The target is a competence protein from Gracilibacillus. Its site is a set of strands and adjoining loops, with nonpolar side chains lying among polar and acidic ones. The binder is a 124-residue nanobody that meets this surface mainly through CDR2 and CDR3.

Target sequence: MRNNYRITPDTMAIFPLYDAMYQSSILEYDQIISSEERPIDIIQENCLHYGSSYHGRKVAVQHHLEFRQKIPVPIQPTQNIYTFPTQSTTSFDCIWLFFHAIKYIENKEQQSTITFINGQTVNMETSYYTIQKQYNRTGMVKVLMEQLM

Starting nanobody sequence: QVQLVESGGGLVQAGGSLRLSCAASGFTFSNYDDAWFRRAPGKEREFVAAITYYYGLTYYTDSVKGRFTISRDHAKNTVSLQMNSLRPEDTAVYYCARGNIPRRITREEEYDYWGQGTRVTVSA

The two are predicted to dock like this:
């Protein structure tokens, strides 16, 4: 029986896996978890859990901030949980990063290097410009949500 | 027939360093997460460090963070644990373990293959 992964303030990143059973590797502050759910399915189910559909949240962000692609998503603003995709949400390579968990974003050796608040680092194939842009856009979503609440 | 063989243990003074190695052989698949566990005298076996197959994510128990480094050499099919700034409380038998994508990286029951262990003694 598959259990749905619950996004919490400890969730830092959700990575796609290319495995027969496990579809996601989830980086938390204190552990690494493998899940049978695809990253997008985790995002969508957790949106519902926290009170509204992924689609509705995405459309609201687009309405206010005019973002067209790779829309950052407020998961639970009251717990400061905001996430953004590194590329197209339909891509098998899409990673979901959590705004609160990122300490540094650096451009090293033609790769983006992300340092999380627990000291873990990850090298990303997504460009530094794109990751930094998505991070900044997610900050704008956070400000928006704080104004609307 | 799969096998994990640890090496590199020994006696070292506090503040010193050791490098443990774990040679893996006979495995059909390559998508394993690797970990080190340790058992101190009179204690339960505990998680030390792990490295994931996908993305090379590493995780360390708090007591070794900043002092120990786990790494993997794909060409030699080995996993290493560099142990620096050793303390007497690091004295233990160290085991390498391998699991096919553990559901939780720190849980020893998620690891299917184990070495016999290598003894590390850190003297004051």
């Amino acid at each position: 029986m598959r259990n749905n992964y619950r996004i919490t303030p400890d969730t830092m990143a959700i990575f796609p896996l290319y495995d027969a059973m496990y579809q996601s590797s989830i980086l938390e502050y204190d552990q690494i978890i493998s899940s049978e759910e695809r990253p997008i399915d985790i995002i969508q189910e957790n949106c519902l859990h926290y009170g509204s559909s992924y689609h509705g949240r995405k459309v609201a962000v687009q309405h206010h901030l005019e973002f067209r692609q790779k829309i950052p998503v407020p998961i639970q603003p009251t717990q400061n949980i905001y996430t953004f995709p590194t590329q197209s949400t339909t891509s098998f390579d899409c990673i979901w990063l959590f705004f609160h968990a990122i300490k540094y974003i650096e451009n090293k050796e033609q790769q983006s290097t992300i340092t999380f608040i627990n000291g873990q680092t990850v090298n990303m194939e997504t460009s530094y410009y794109t990751i930094q842009k998505q991070y900044n856009r997610t900050g704008m979503v956070k400000v928006l949500m704080e104004q609307l609440m | 027939q799969v096998q994990l063989v640890e090496s590199g243990g020994g006696l070292v003074q506090a503040g010193g360093s050791l490098r443990l190695s774990c040679a893996a052989s006979g495995f059909t698949f390559s998508n394993y997460d690797d970990a080190w566990f340790r058992r101190a005298p009179g204690k339960e076996r505990e998680f030390v460090a792990a490295i994931t197959y996908y993305y090379g994510l590493t995780y360390y128990t708090d007591s070794v963070k900043g002092r120990f480094t786990i790494s993997r050499d794909h060409a030699k099919n080995t996993v290493s644990l560099q142990m620096n700034s050793l303390r007497p409380e690091d004295t233990a038998v160290y085991y390498c373990a391998r699991g096919n994508i553990p559901r939780r990286i720190t849980r020893e029951e998620e690891y299917d293959y184990w070495g016999q262990g290598t003894r590390v003694t850190v003297s004051a």

All structures, and every judgment of whether an edit strengthens, weakens or maintains binding, are computed rather than measured. Numbering runs sequentially along each chain and follows no antibody scheme. Each round edits the template, the best nanobody so far, and is compared with it.

Round 1 changes Thr58 to Met in CDR2. The threonine hydrogen bonds to target Gln120 through both its backbone and its side chain. The variant is expected to bind about as well as the template, which stays as it is. Met58 keeps only the backbone bond, suggesting that the hydroxyl adds little.

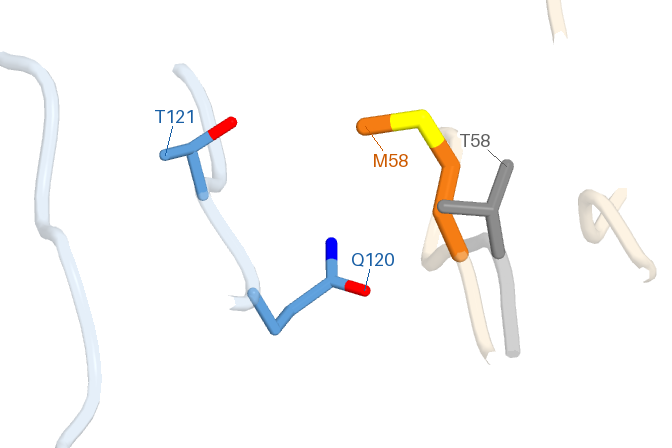
Thr58 to Met, with the old side chain in gray, the new one in orange, and target Gln120 and Thr121 in blue. Dashes in these pictures mark polar contacts in a single prediction; some don't hold up in repeat predictions, and the text doesn't count them.

Round 2 combines Asn31 to Pro in CDR1 with Pro102 to Val in CDR3. Asn31 only grazes target Asp19, and Pro102 makes a backbone hydrogen bond to target Ser34. This design is expected to be a stronger binder and becomes the template. Both new residues keep the old contacts, but CDR2 gains some: binder Tyr54 now lies against target Asp19 and hydrogen bonds to it, and binder Tyr55 reaches target Leu17. The loops may settle differently, though neither edit can be credited alone.

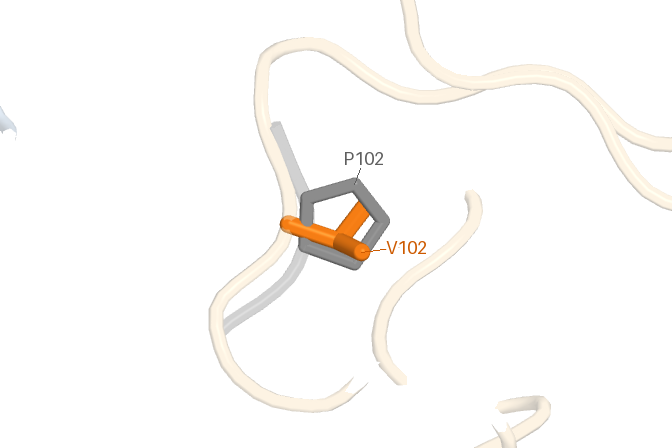
Pro102 to Val, with no target residue near enough to be drawn.

Round 3 takes Leu57 to Thr in CDR2, where the leucine rests against target Phe15 and Ile32. The result is expected to be a much weaker binder, so Leu57 stays. Thr57 touches Ile32 but not Phe15. Binder Tyr54 trades its bond to target Asp19 for contacts with target Tyr18, and binder Tyr55 leaves target Leu17. A short, partly polar side chain probably covers this nonpolar patch poorly.

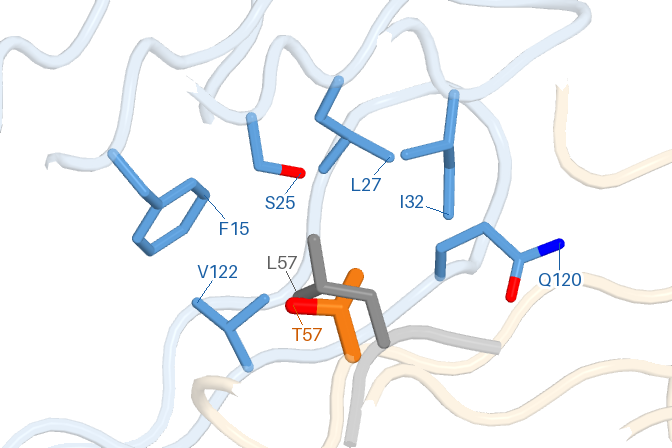
Leu57 to Thr, with target Phe15, Leu27, Ile32 and Val122.

Round 4 edits Leu57 to Asn, again replacing the side chain that covers target Phe15 and Ile32. A much weaker binder is expected, and the edit is dropped. Asn57 retains only Phe15, the nanobody shifts on the target, and the same contacts with target Asp19 and Leu17 are lost. Asparagine is close to leucine in size, so its polarity is the likely problem.

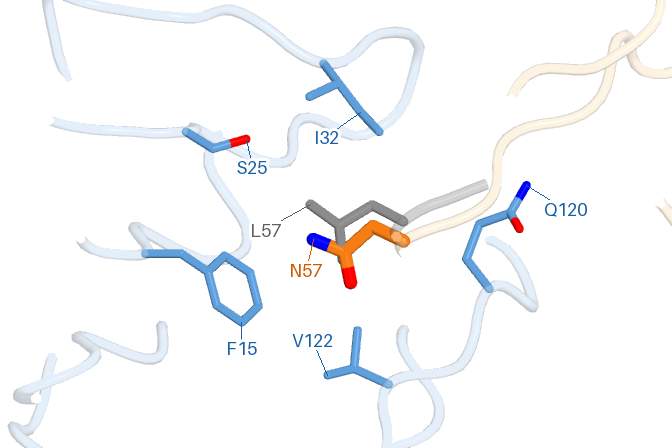
Leu57 to Asn, beside target Phe15, Ile32 and Val122.

Round 5 tries Arg103 to Leu in CDR3. The arginine pairs with target Ser34, backbone to backbone. The variant is expected to be a weaker binder, and the template keeps arginine. Leu103 preserves the pairing and adds contact with target Tyr22, so the contacts do not explain the loss. A positive charge may simply suit this acidic site better.

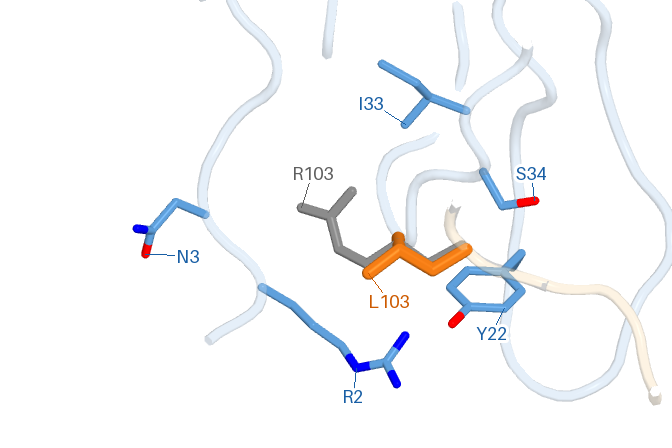
Arg103 to Leu, with target Arg2, Tyr22, Ile33 and Ser34.

Round 6 changes Leu57 to Ile, at the contact with target Phe15 and Ile32. Predicted binding is essentially unchanged, and the template keeps leucine. Ile57 holds Phe15 and exchanges Ile32 for target Leu27 and Val122, while the backbone of binder Thr58 bonds to target Gln120. The patch seems to accept different shapes, provided the side chain is nonpolar and large enough.

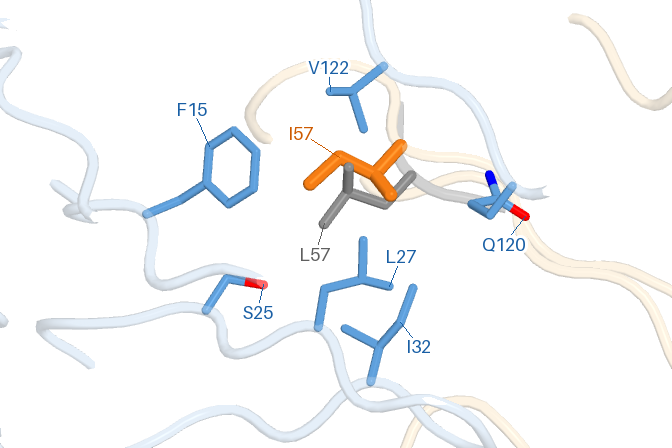
Leu57 to Ile, among target Phe15, Leu27, Ile32 and Val122.

Round 7 takes Thr52 to Phe in CDR2, where the threonine sits against target Ile32. This one is expected to be a weaker binder and is set aside. The ring keeps Ile32 and reaches target Leu17 and Ser25, and binder Leu57 and Thr58 gain contacts with target Gln120. However, binder Tyr54 loses its hold on target Asp19. The extra bulk may displace a neighbor whose contacts are worth more than the new ones.

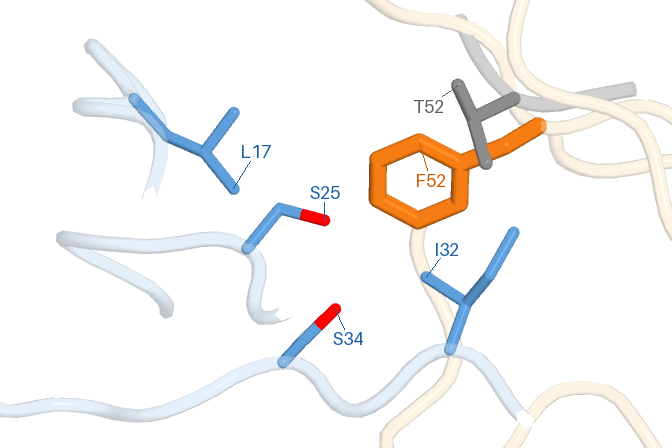
Thr52 to Phe, with target Leu17, Ser25, Ile32 and Ser34.

Round 8 edits Tyr59 to Arg in CDR2. The tyrosine lies on target Asp30 and Ile32 and hydrogen bonds to the Asp30 backbone. A stronger binder is expected, and this becomes the template. Arg59 lies along target Asp30, Gln31 and Ile32 and bonds to the backbone of target Tyr29. Target Gln31 gains a bond to the backbone of binder Ile105 and loses one to binder Arg104, and the backbone of binder Thr58 bonds to target Gln120. A long, positive side chain plausibly suits this acidic loop, and may offset the new closeness of binder Asp62 to target Asp30.

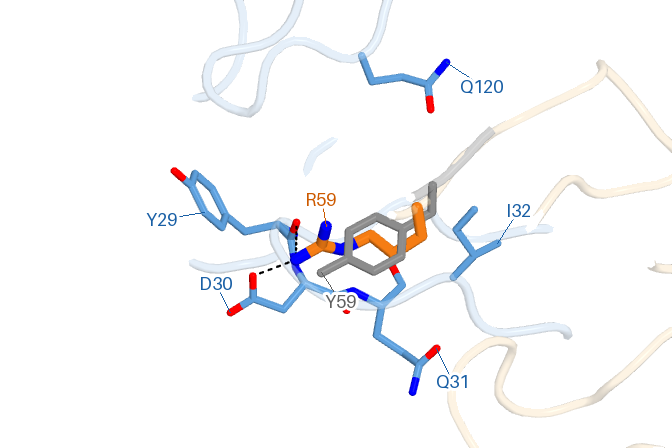
Tyr59 to Arg, alongside target Tyr29, Asp30, Gln31 and Ile32.

Round 9 changes Val102 to His. The valine meets target Ser34 through a backbone hydrogen bond. The variant is expected to be a much weaker binder, so valine remains. His102 keeps that bond, but binder Tyr54 no longer rests on target Asp19, binder Tyr55 leaves target Leu17, and binder Arg59 loses its bond to target Tyr29. The effect looks indirect, perhaps through how CDR3 sits beside CDR2.

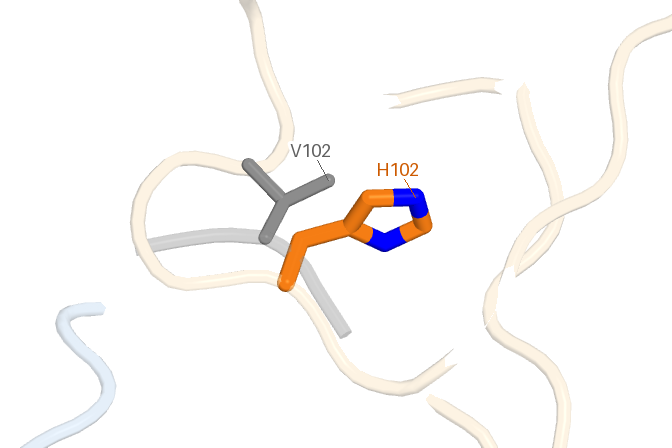
Val102 to His, with no target residue within drawing distance.

Round 10 tries Tyr54 to Lys in CDR2. The tyrosine covers target Leu17 and Asp19 and hydrogen bonds to the latter. The expectation is a much weaker binder, and the edit is not kept. Lys54 touches only Leu17 and forms no salt bridge with Asp19. A few contacts appear elsewhere, but binder Tyr55 and Arg59 lose target Leu17 and Tyr29, respectively. An opposite charge apparently cannot replace a ring that holds its hydroxyl in position.

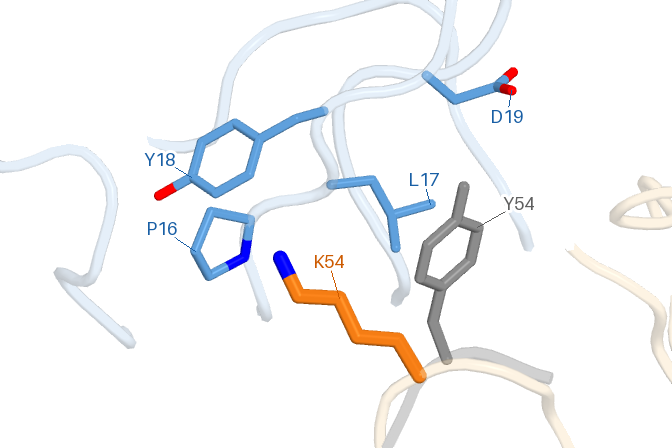
Tyr54 to Lys, with target Pro16, Leu17, Tyr18 and Asp19.

Round 11 pairs Arg59 to Tyr with Arg103 to Tyr. Arg59 spans target Tyr29 through Ile32, and Arg103 pairs with the backbone of target Ser34. The design is expected to be a weaker binder, and both arginines stay. Tyr59 resumes its earlier contacts with target Asp30 and Ile32, while Tyr103 keeps the pairing and adds target Arg2 and Ile33. Binder Thr58 loses its backbone bond to target Gln120, and binder Arg104 leaves Ile33. Removing two positive charges may be the cost, though the edits cannot be separated here.

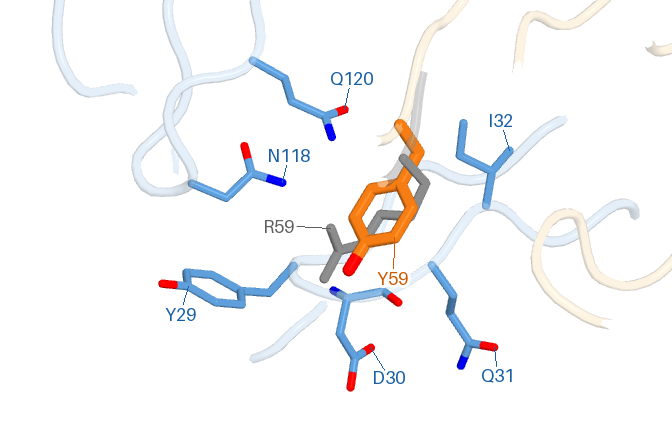
Arg59 to Tyr, with target Tyr29, Asp30, Gln31, Ile32 and Gln120.

Round 12 takes Leu57 to Met, with the leucine still resting on target Phe15 and Ile32. The variant is expected to be a stronger binder and is the new template. Met57 keeps Phe15 and reaches target Leu27 and Gln120 in place of Ile32. Isoleucine also reaches Leu27 without a gain, so that contact alone is an unlikely explanation. The longer, flexible methionine may fit the patch better as a whole.

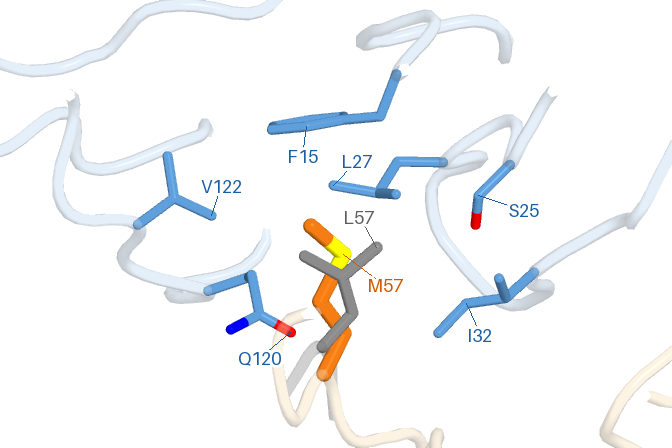
Leu57 to Met, among target Phe15, Leu27, Ile32 and Gln120.

Round 13 applies Arg59 to Tyr and Arg103 to Tyr to this template. Here Arg59 has additional hydrogen bonds to target Gln120 and the backbone of target Glu28, and Arg103 has a salt bridge to target Glu36. A much weaker binder is expected, and the template stands. Tyr59 contacts only target Asp30. Tyr103 spreads over target Arg2, Tyr22, Ile33 and Ser34 but has no salt bridge, and binder Met57 loses target Leu27 and Gln120. The penalty probably exceeds that of round 11 because the arginines now do more.

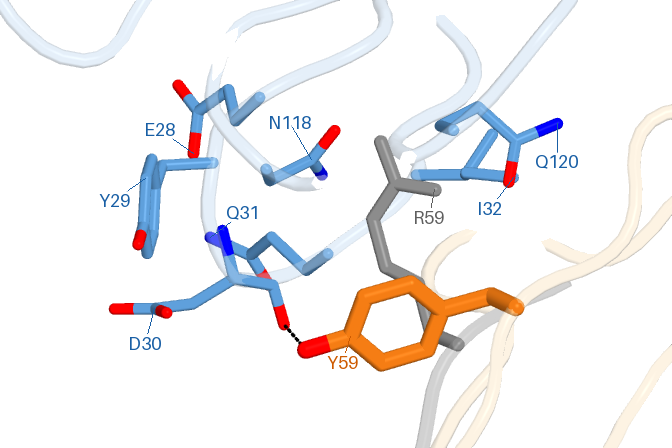
Arg59 to Tyr, beside target Glu28, Tyr29, Asp30 and Gln120.

Round 14 combines Met57 to Leu with Arg103 to Gly. Met57 touches target Phe15, Leu27 and Gln120, and Arg103 engages target Ser34 and Glu36. This is expected to be a much weaker binder, and neither edit carries forward. Leu57 trades Leu27 for target Ile32, and Gly103 keeps only the backbone pairing. Binder Tyr54 loses its bond to target Asp19, and binder Arg59 lets go of target Gln31 and Gln120. Undoing round 12, removing the salt bridge and loosening CDR3 may all contribute.

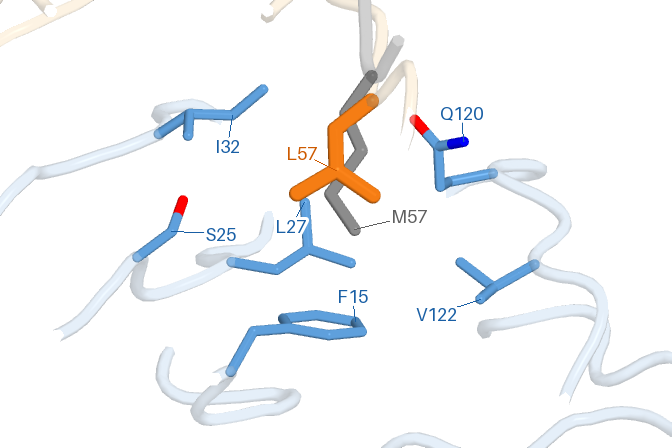
Met57 to Leu, with target Phe15, Leu27, Ile32 and Gln120.

Round 15 changes Thr106 to Ser in CDR3. The threonine leans on target Gln31 and hydrogen bonds to it through backbone and side chain. The variant is expected to be a weaker binder, so threonine stays. Ser106 keeps the bonds but not the close packing. Binder Ile105 also stops resting on Gln31, and binder Met57 leaves target Gln120. The threonine methyl group seems to help keep this region snug.

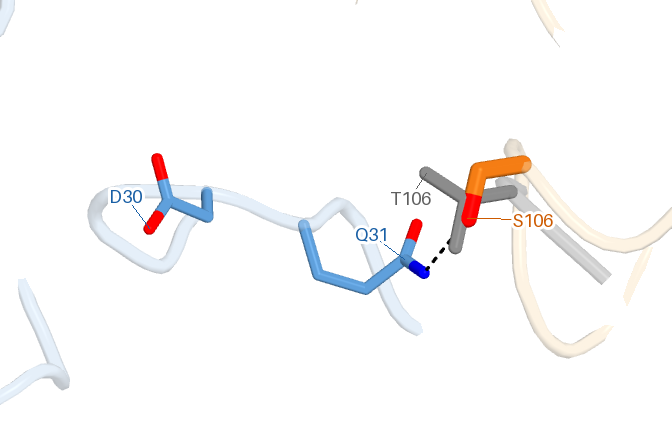
Thr106 to Ser, next to target Asp30 and Gln31.

Round 16 pairs Arg59 to Asn with Val102 to Arg. Arg59 contacts target Glu28 through Ile32 as well as Gln120, and the Val102 backbone bonds to target Ser34. The result is expected to be a much weaker binder and is discarded. Asn59 makes just a bond to the backbone of target Asp30, and Arg102 only brushes Ser34. Binder Tyr54 and Tyr55 lose target Asp19 and Leu17, respectively. Lost reach and charge at 59, added bulk at 102, or both could be responsible.

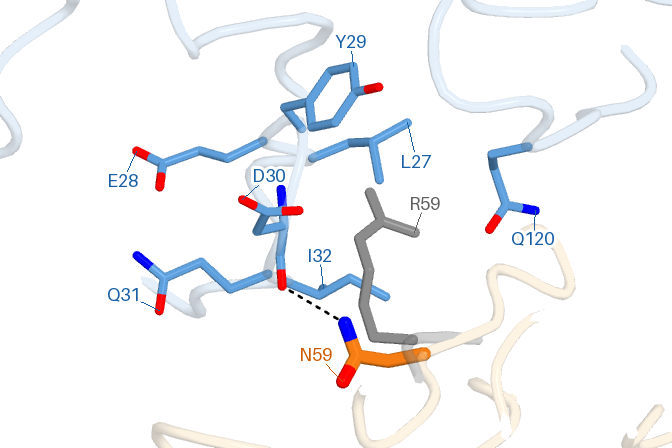
Arg59 to Asn, with target Glu28, Tyr29, Asp30, Gln31, Ile32 and Gln120.

Round 17 edits Tyr55 to Gly in CDR2. The tyrosine lies on target Phe15 and Leu17 and hydrogen bonds to the backbone of target Pro16. A weaker binder is expected, and the tyrosine is retained. Gly55 has no lasting contact with the target, and binder Thr58 loses its backbone bond to target Gln120. Removing the ring likely leaves nonpolar surface uncovered.

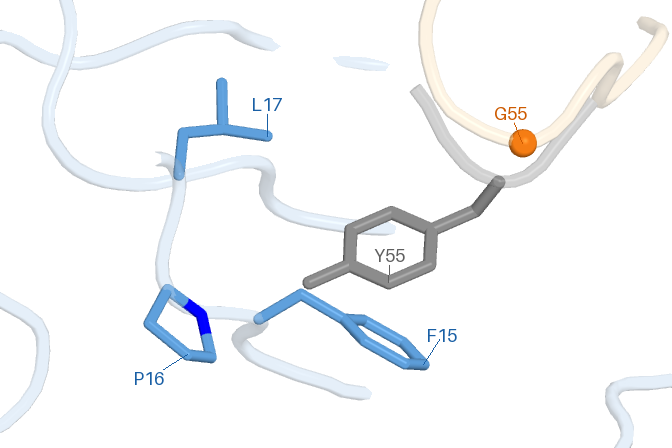
Tyr55 to Gly, with target Phe15, Pro16 and Leu17.

The best design is the template from round 12, carrying Asn31 to Pro, Leu57 to Met, Tyr59 to Arg and Pro102 to Val. It is expected to be a much stronger binder than the start, and its interface is predicted with confidence.

Final nanobody sequence: QVQLVESGGGLVQAGGSLRLSCAASGFTFSPYDDAWFRRAPGKEREFVAAITYYYGMTRYTDSVKGRFTISRDHAKNTVSLQMNSLRPEDTAVYYCARGNIVRRITREEEYDYWGQGTRVTVSA

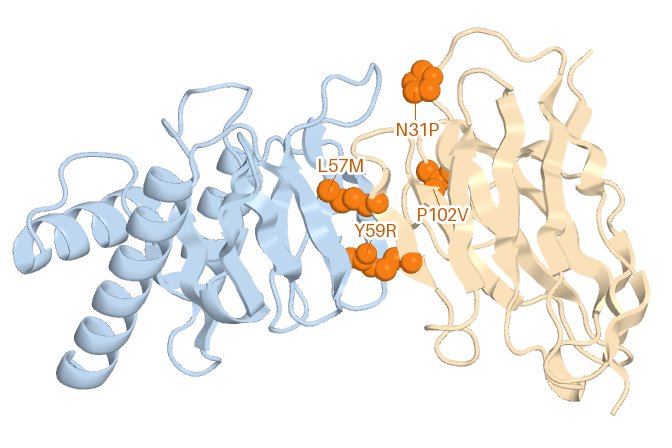
The whole final complex, with the target in pale blue, the nanobody in pale orange, and side chains that differ from the start as orange spheres.

The predictions favor a binder whose CDR2 covers the nonpolar patch around target Phe15 and bonds to the loops beside it. Binder position 57 needs a sizable nonpolar side chain, with methionine the best of those tried. Arginine is favored at 59, along target Glu28 through Ile32. Tyrosines at 54 and 55 supply both packing and hydrogen bonds across target Phe15 through Asp19, while position 58 accepts either threonine or methionine.

In CDR3, the predictions favor backbone pairing with target Ile32 and Ser34, supported by arginine at binder position 103 near target Glu36 and threonine at 106 against target Gln31. Valine at 102 is favored in company with proline at 31. They argue against short polar residues at 57, a bulky ring at 52, large polar residues at 102, loss of either tyrosine ring at 54 and 55, and trading the arginines at 59 and 103 for neutral side chains, even when a replacement touches more of the target.